User: How can a small helical binder cover an exposed hydrophobic patch while also satisfying the charged side chains around it? The target is a barstar (barnase inhibitor) domain-containing protein from Intrasporangiaceae, possibly just one domain of it, and the design is a 68-residue minibinder.

Target: MRVLNDRVDLDGLIADAVEEGRQVQVIPGRATKQATLEAFSQELNFPEWFGMNLDALADCLDTLARESEGEWEIVWDGIAELRRDDPRAAAGIESILRELNDEHPKVHVTLINR

Starting binder: SKEELKRLRKLAQYIKVILKYRAREILEGFKGIVSPAEYKELRREVMKIVEEINEKLDKIVEKAAEEQ

Structure prediction before any mutation:
């Protein structure tokens, strides 16, 4: 899992990931835990029964990683607002994403601190 | 050629990702400027256009693949 700063060229990052043959999903930054969970659910097409909590996020991400074929790039772009306004939620989500990448080497994770 | 088809597929995938991301950024710029009802309608219309573009890109790639 890598963490990049606000000087990142996101368009270039996406182009590089696509060139490597990765499926790319960009998760937008949000101000609250619930809005962040909703963004993950929408961008990654979680099922309608998604429970809107961190345990459910971890379960859905693990299922996605196990069922996917090929490599993925998950980009969480704009993490600074949640880190400031709800640091426990931000740390929990970051921990989940780190474990996802550690357990599933074909799932690449990039955080953009902006 | 087979190499040209590979480039076309990657370009189509790149455009789909960028288009979705940029459409979201544009829509976020309208929150707080238009009413909630106007925002909801604008979002629906913009994302419909994005879906239509994605479908056209898929057809272009599919047609190019059939010609190989």
């Amino acid at each position: 899992m890598r963490v990049l700063n606000d000087r990142v060229d996101l368009d270039g990052l996406i182009a590089d990931a696509v060139e490597e043959g990765r499926q790319v999903q960009v998760i937008p930054g949000r101000a609250t835990k619930q809005a962040t969970l909703e963004a993950f659910s929408q961008e990654l097409n979680f099922p309608e029964w998604f429970g809107m909590n961190l345990d459910a996020l971890a379960d859905c991400l693990d299922t996605l990683a196990r069922e996917s074929e090929g490599e993925w790039e998950i980009v969480w772009d704009g993490i600074a607002e949640l880190r400031r306004d709800d640091p426990r939620a931000a740390a929990g989500i970051e921990s989940i994403l780190r474990e996802l990448n550690d357990e599933h080497p074909k799932v690449h994770v990039t955080l953009i601190n902006r | 050629s087979k190499e040209e088809l590979k480039r076309l597929r990657k370009l189509a995938q790149y455009i789909k990702v960028i288009l979705k991301y940029r459409a979201r950024e544009i829509l976020e710029g309208f929150k707080g400027i238009v009413s909630p009802a106007e925002y909801k309608e604008l979002r629906r219309e913009v994302m419909k256009i994005v879906e239509e573009i994605n479908e056209k890109l898929d057809k272009i790639v599919e047609k190019a693949a059939e010609e190989q």

Model: It needs nonpolar side chains that fit the patch and polar partners for the rim. Here the binder's first helix lays Tyr14, Val17, Ile18 and Tyr21 across target Leu10, Ile14, Ala15, Val24 and Val26. Around them, binder Lys10 pairs with target Glu19, binder Arg22 with target Asp11, and binder Lys20 and Arg24 with target Glu43. All structures and outcomes here are model predictions, untested by experiment.

User: The first round mutates the binder with Ile18→Tyr + Arg24→Lys. What happens?

Model: Predicted affinity is lower, and the model cannot place the binder reliably. Ile18 originally rests against target Asp11 and Ile14, while Arg24 reaches target Glu43 and the Val26 backbone. Tyrosine may be too bulky, but the two effects cannot be separated.

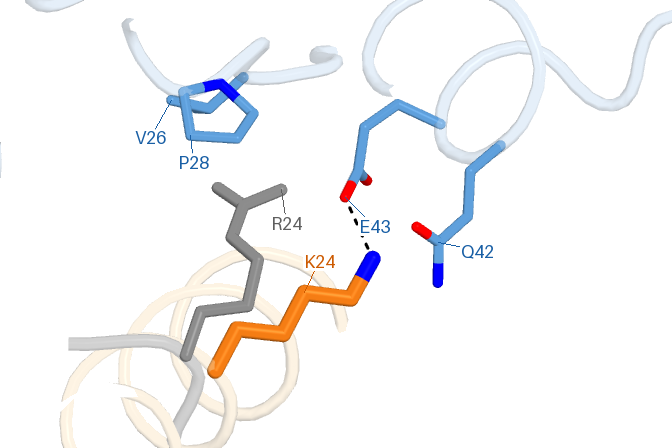
Arg24→Lys near target Val26 and Glu43, with the old side chain gray, the new one orange and target residues blue. Here and below, any dashes link polar atoms that lie close in one sampled model; only those that persist from model to model count as bonds in the text.

User: What about Gln13→Thr + Lys20→His?

Model: The pair is computed to be unfavorable, with an uncertain binding position. Gln13 normally touches target Val18 and hydrogen-bonds to the target's Arg22 backbone. Both replacements are shorter, and histidine, being mostly neutral, is probably a poor substitute in the salt bridge to target Glu43.

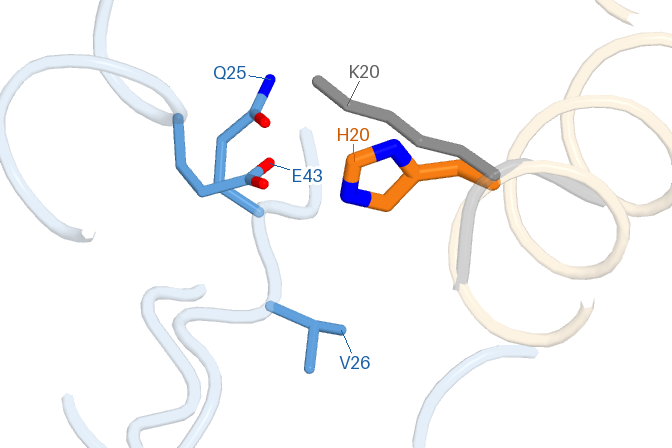
Lys20→His, overlaid on the earlier pose, near target Gln25, Val26 and Glu43.

User: And Tyr14→Trp + Glu28→Val?

Model: Predicted affinity is lower, again without a dependable pose. In the starting design, Tyr14 covers target Ile14 and Ala15, and Glu28 only grazes target Arg30. Those contacts do not reveal which mutation is responsible.

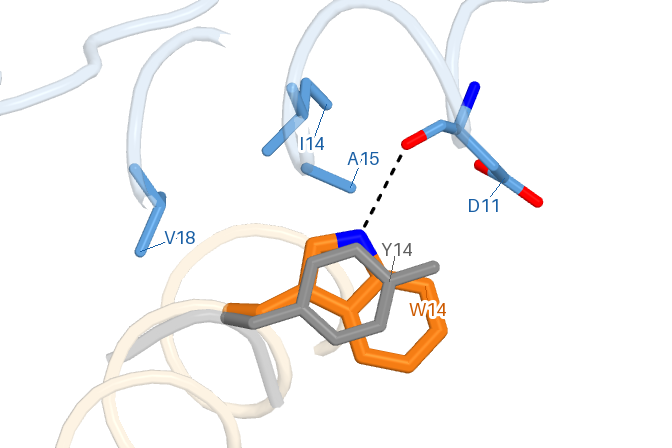
Tyr14→Trp beside target Asp11, Ile14, Ala15 and Val18.

User: How does Lys10→Asn + Tyr14→Arg + Arg22→Asn fare?

Model: Predicted affinity is about the same, so the starting design remains the current lead. Asn10 keeps a hydrogen bond to target Glu19, while binder Lys6 takes over the salt bridge. Likewise, Asn22 lets go of target Asp11 and Arg14 pairs with it instead, giving up contact with target Ile14. Relocating the charges plausibly offsets the losses.

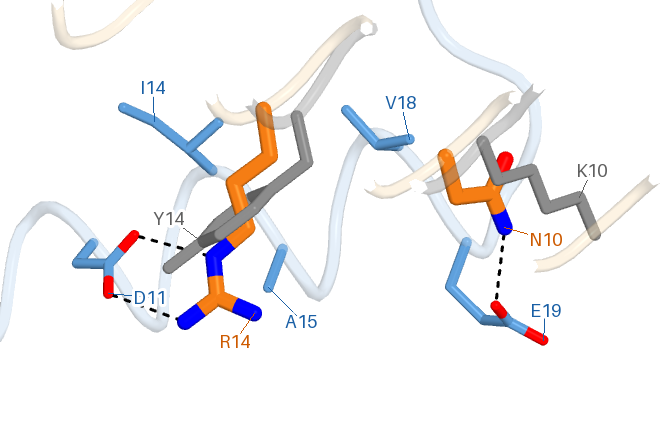
Tyr14→Arg and Lys10→Asn near target Asp11, Ala15, Val18 and Glu19.

User: What does Gln13→Lys + Arg24→Gln do?

Model: It leaves predicted affinity essentially unchanged and is not kept. Lys13 reproduces glutamine's contacts with target Val18 and the target's Arg22 backbone. Gln24 loses the bond to the target's Val26 backbone and trades the Glu43 salt bridge for a hydrogen bond, suggesting that position 24 need not be positive.

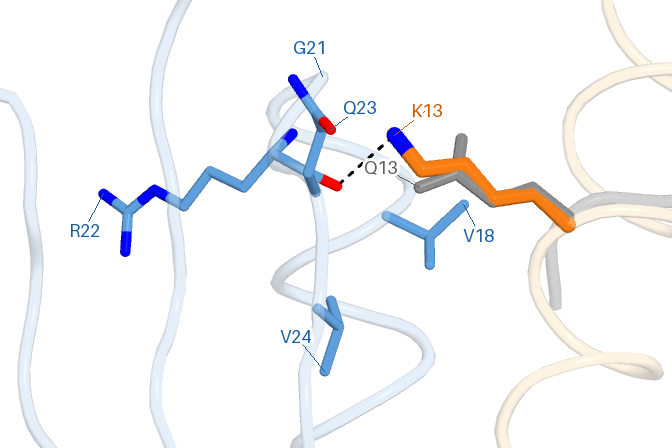
Gln13→Lys beside target Val18 and Arg22.

User: And Gln13→Leu + Lys20→Phe?

Model: This is computed to be strongly unfavorable, and no reliable complex emerges. Neither side chain can form its predecessor's polar bond, to the target's Arg22 backbone or to Glu43. As in round two, position 20 loses its charge, a likely but unisolated cause.

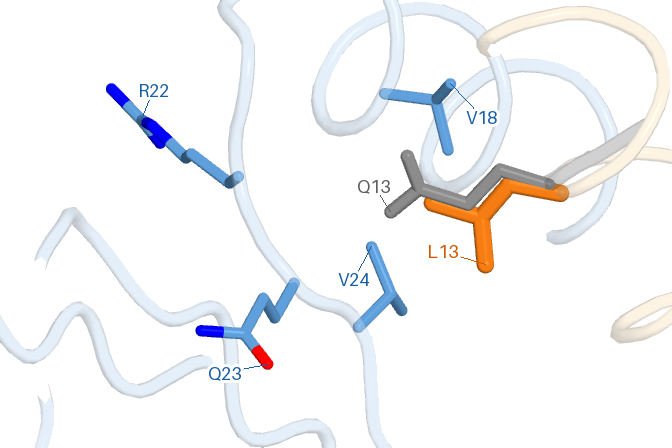
Gln13→Leu, overlaid on the earlier pose, near target Val18 and Arg22.

User: What comes of Lys10→Ile + Gln13→Lys + Arg43→His?

Model: The combination is computed to be roughly neutral, and the current lead stands. Ile10 touches target Glu19 without lysine's polar bonds, Lys13 retains only the contact with target Val18, and His43, on the second helix, loses a faint contact with target Gln42. These rim interactions appear negotiable.

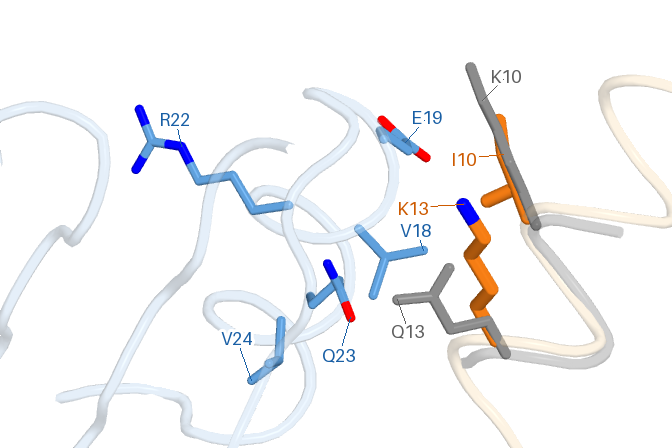
Lys10→Ile and Gln13→Lys near target Val18, Glu19 and Arg22.

User: How about Tyr14→His + Tyr21→Arg?

Model: Predicted affinity is much lower, with no trustworthy pose. Tyr21 normally lies against target Leu10 and Val26 and hydrogen-bonds to target Asp77, using both ring and hydroxyl. Since position 14 tolerates arginine in round four, losing Tyr21 is the likelier cause, though histidine may contribute.

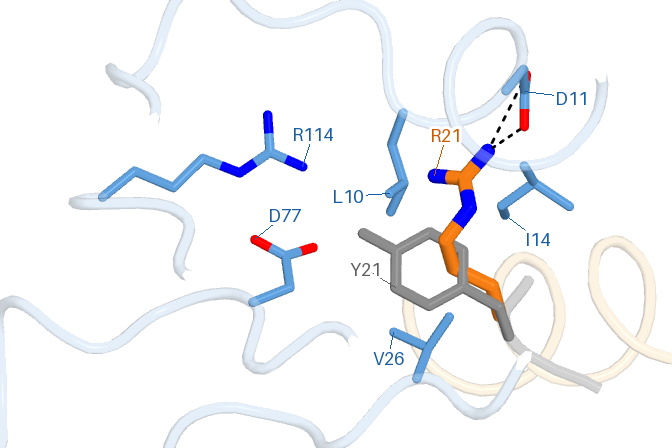
Tyr21→Arg among target Leu10, Ile14, Val26 and Asp77.

User: What happens with Arg24→Thr + Glu28→His?

Model: Predicted affinity is higher, and this becomes the current lead. Thr24 gives up arginine's bonds and only brushes target Pro28, Arg30 and Glu43. However, His28 now lies against target Arg30, which also gains a salt bridge from binder Glu25. Removing a nearby positive charge may help Arg30 settle there, although neither mutation can be credited alone.

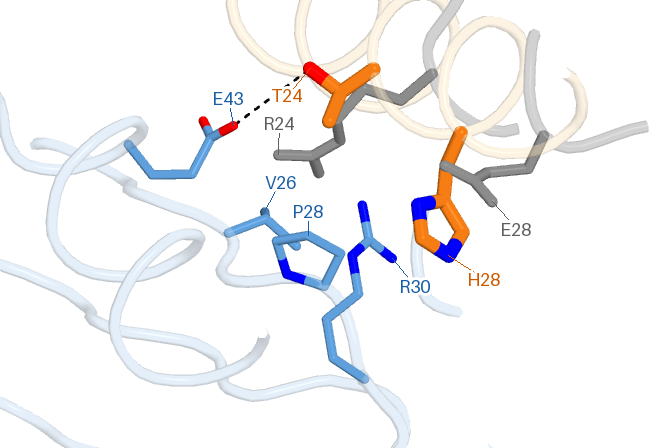
Arg24→Thr and Glu28→His near target Pro28, Arg30 and Glu43.

User: On that background, what does Gln13→Glu + Lys20→Arg + Glu67→Ala do?

Model: The set is computed to be favorable, and all three carry forward. Arg20 keeps the salt bridge to target Glu43 and adds a hydrogen bond to the target's Gln42 backbone. Glu13 loses its bond to the target's Arg22 backbone and scarcely reaches Val18, while position 67 has no lasting contact either way. Arginine's branched tip, which can serve several acceptors, is the most plausible source of the gain.

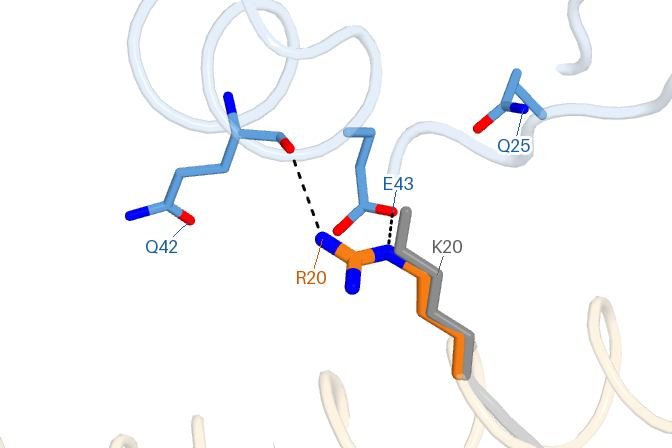
Lys20→Arg beside target Gln25, Gln42 and Glu43.

User: And Val17→Tyr + Ile18→Val + Glu25→Lys?

Model: Predicted affinity is far lower, and the binder's placement becomes uncertain. Val17 fits against target Ile14 and Val24, where tyrosine may lack room. The other mutations trim a side chain touching target Asp11 and Ile14 and reverse the charge facing target Arg30, so any could contribute.

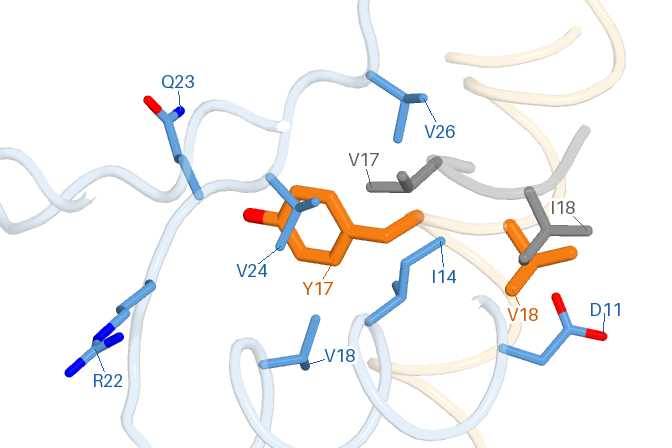
Val17→Tyr and Ile18→Val near target Asp11, Ile14 and Val24.

User: What about Ile18→Val + His28→Glu?

Model: This is computed to be unfavorable. Val18 still touches target Ile14 but no longer Asp11. Glu28 forms a salt bridge with target Arg30, yet binder Glu25 loses its own, and binder Lys31 ends up near that same positive charge. Binder Tyr21 also loses contact with target Pro28. The new ion pair seems merely to replace an existing one.

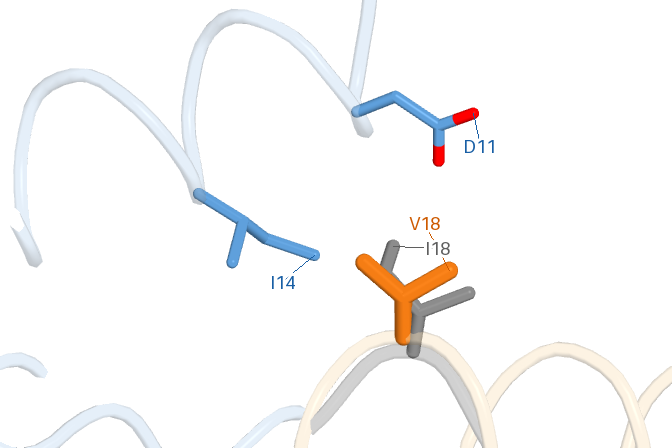
Ile18→Val beside target Asp11 and Ile14.

User: And Ile18→Val + His28→Gly?

Model: Here too, predicted affinity is lower than for the current lead. Gly28 offers target Arg30 nothing, and glycine tends to destabilize helices. The other losses match the previous round, as does binder Lys31's approach to Arg30. Both variants carry Val18, so histidine's own value remains unisolated.

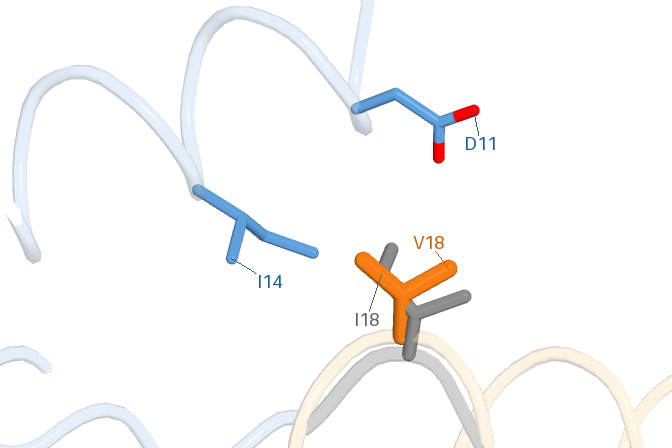
Ile18→Val with target Asp11 and Ile14.

User: How does Tyr14→Phe + Leu27→Val turn out?

Model: Predicted affinity is higher, making this the current lead. Phe14 touches target Asp11, Ile14 and Ala15, just as tyrosine does in the preceding lead, and position 27 makes no lasting contact before or after. Binder Arg43 gains contact with target Gln42. Shedding a hydroxyl may suit this largely nonpolar spot, but the contacts do not clearly explain the gain.

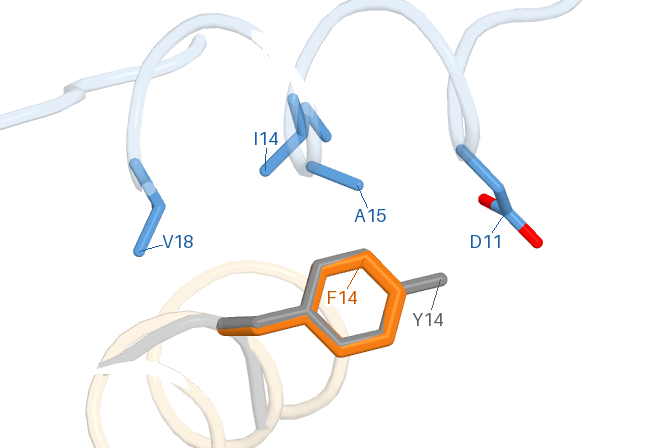
Tyr14→Phe against target Asp11, Ile14, Ala15 and Val18.

User: What does Lys10→Arg + Arg20→Lys + Glu25→Lys give?

Model: It is computed to be unfavorable. Arg10 preserves lysine's contacts with target Val18 and Glu19. Lys20 still pairs with target Glu43 but swaps the Gln42 backbone bond for bonds to target Gln25 and the Glu43 backbone. Lys25 abandons the salt bridge to target Arg30, the clearest loss and a likely contributor.

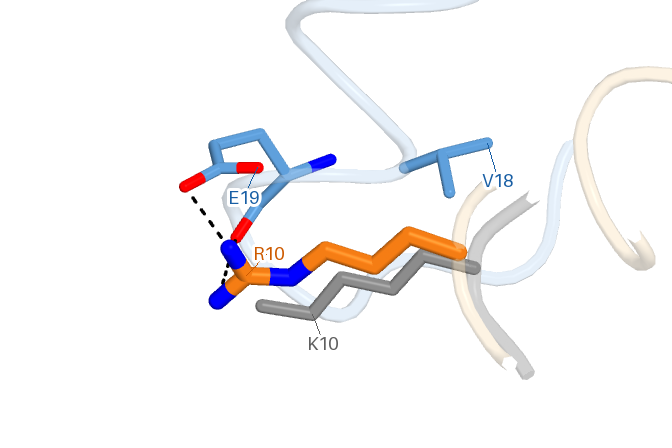
Lys10→Arg beside target Val18 and Glu19.

User: And Phe14→Tyr + Val17→Leu + Ile18→Met?

Model: Predicted affinity is much lower, and the model finds no convincing arrangement. All three positions normally meet target Ile14. Tyr14 is accommodated in earlier leads, so suspicion falls on the other two, where longer or differently branched side chains may spoil a close fit.

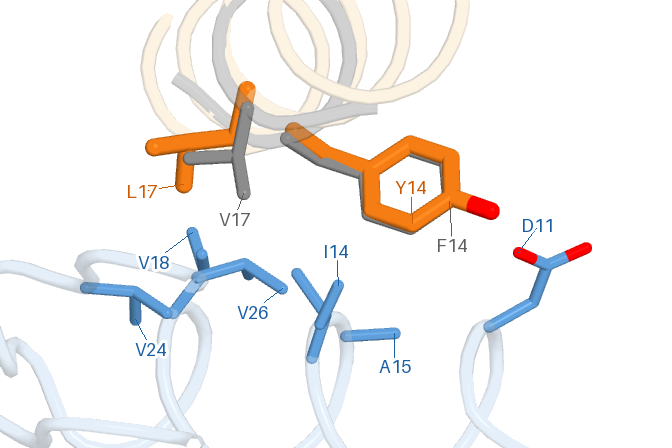
Phe14→Tyr and Val17→Leu near target Ile14, Ala15 and Val24.

User: What about Lys10→Arg + Phe14→Trp + Ile18→Val?

Model: Predicted affinity is about level, so the current lead stays. Arg10 again mirrors lysine. Trp14 keeps phenylalanine's contacts and adds a hydrogen bond to the target's Asp11 backbone, while Val18 retains target Asp11 but loses Ile14. The larger ring may compensate for its smaller neighbor. Despite round three, tryptophan can evidently fit in the model.

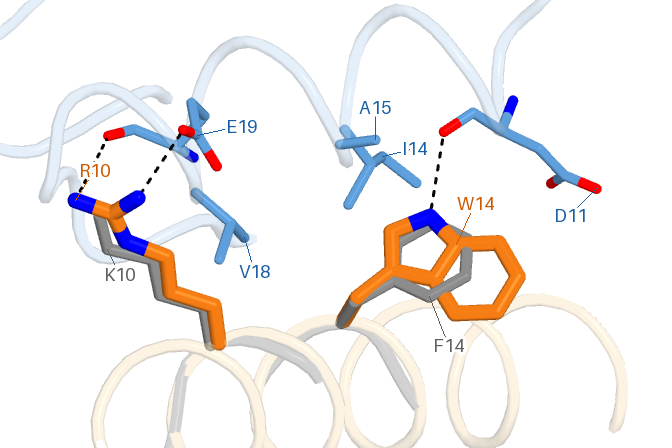
Phe14→Trp and Lys10→Arg near target Asp11, Ile14, Val18 and Glu19.

User: Which design is best overall, and what does this target want?

Model: The lead from round fourteen, which carries Gln13→Glu + Tyr14→Phe + Lys20→Arg + Arg24→Thr + Leu27→Val + Glu28→His + Glu67→Ala. Its predicted affinity is much higher than the starting design's, and its interface is modelled with confidence.

Final binder: SKEELKRLRKLAEFIKVILRYRATEIVHGFKGIVSPAEYKELRREVMKIVEEINEKLDKIVEKAAEAQ

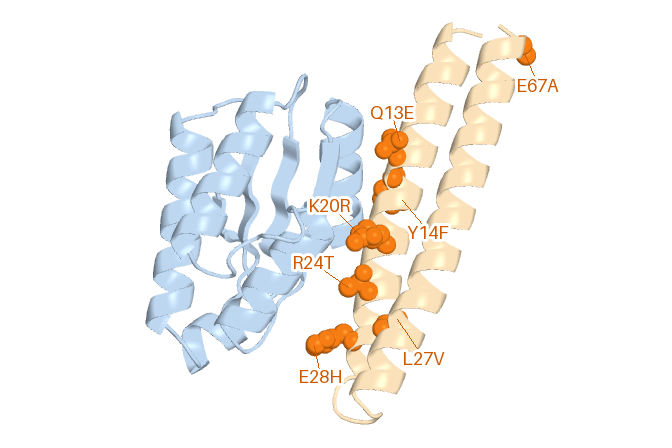
The final complex, with the target pale blue, the binder pale orange and side chains that differ from the start as orange spheres.

Model: The predictions favor a closely fitted nonpolar stripe on the binder's first helix. Compact, branched Val17 and Ile18 meet target Ile14, with Phe14 alongside in a more tolerant position. Binder Tyr21 supplies a ring for target Leu10, Val26 and Pro28 and a hydroxyl for Asp77.

At the rim, they favor a positive side chain at binder position 20, probably best as arginine, for target Glu43 and Gln42. Binder Glu25 and His28 engage target Arg30, with a small, neutral Thr24 nearby. Binder Lys10 and Arg22 pair with target Glu19 and Asp11, although other residues can take over those roles, and binder Arg43 adds a hydrogen bond to target Gln42.

Because every mutation comes with others, the cautions are inferences. The predictions argue against enlarging binder position 17, putting tyrosine or methionine at 18, replacing Tyr21 with arginine, removing the positive charge at 20, or placing lysine at 25 opposite the target's Arg30.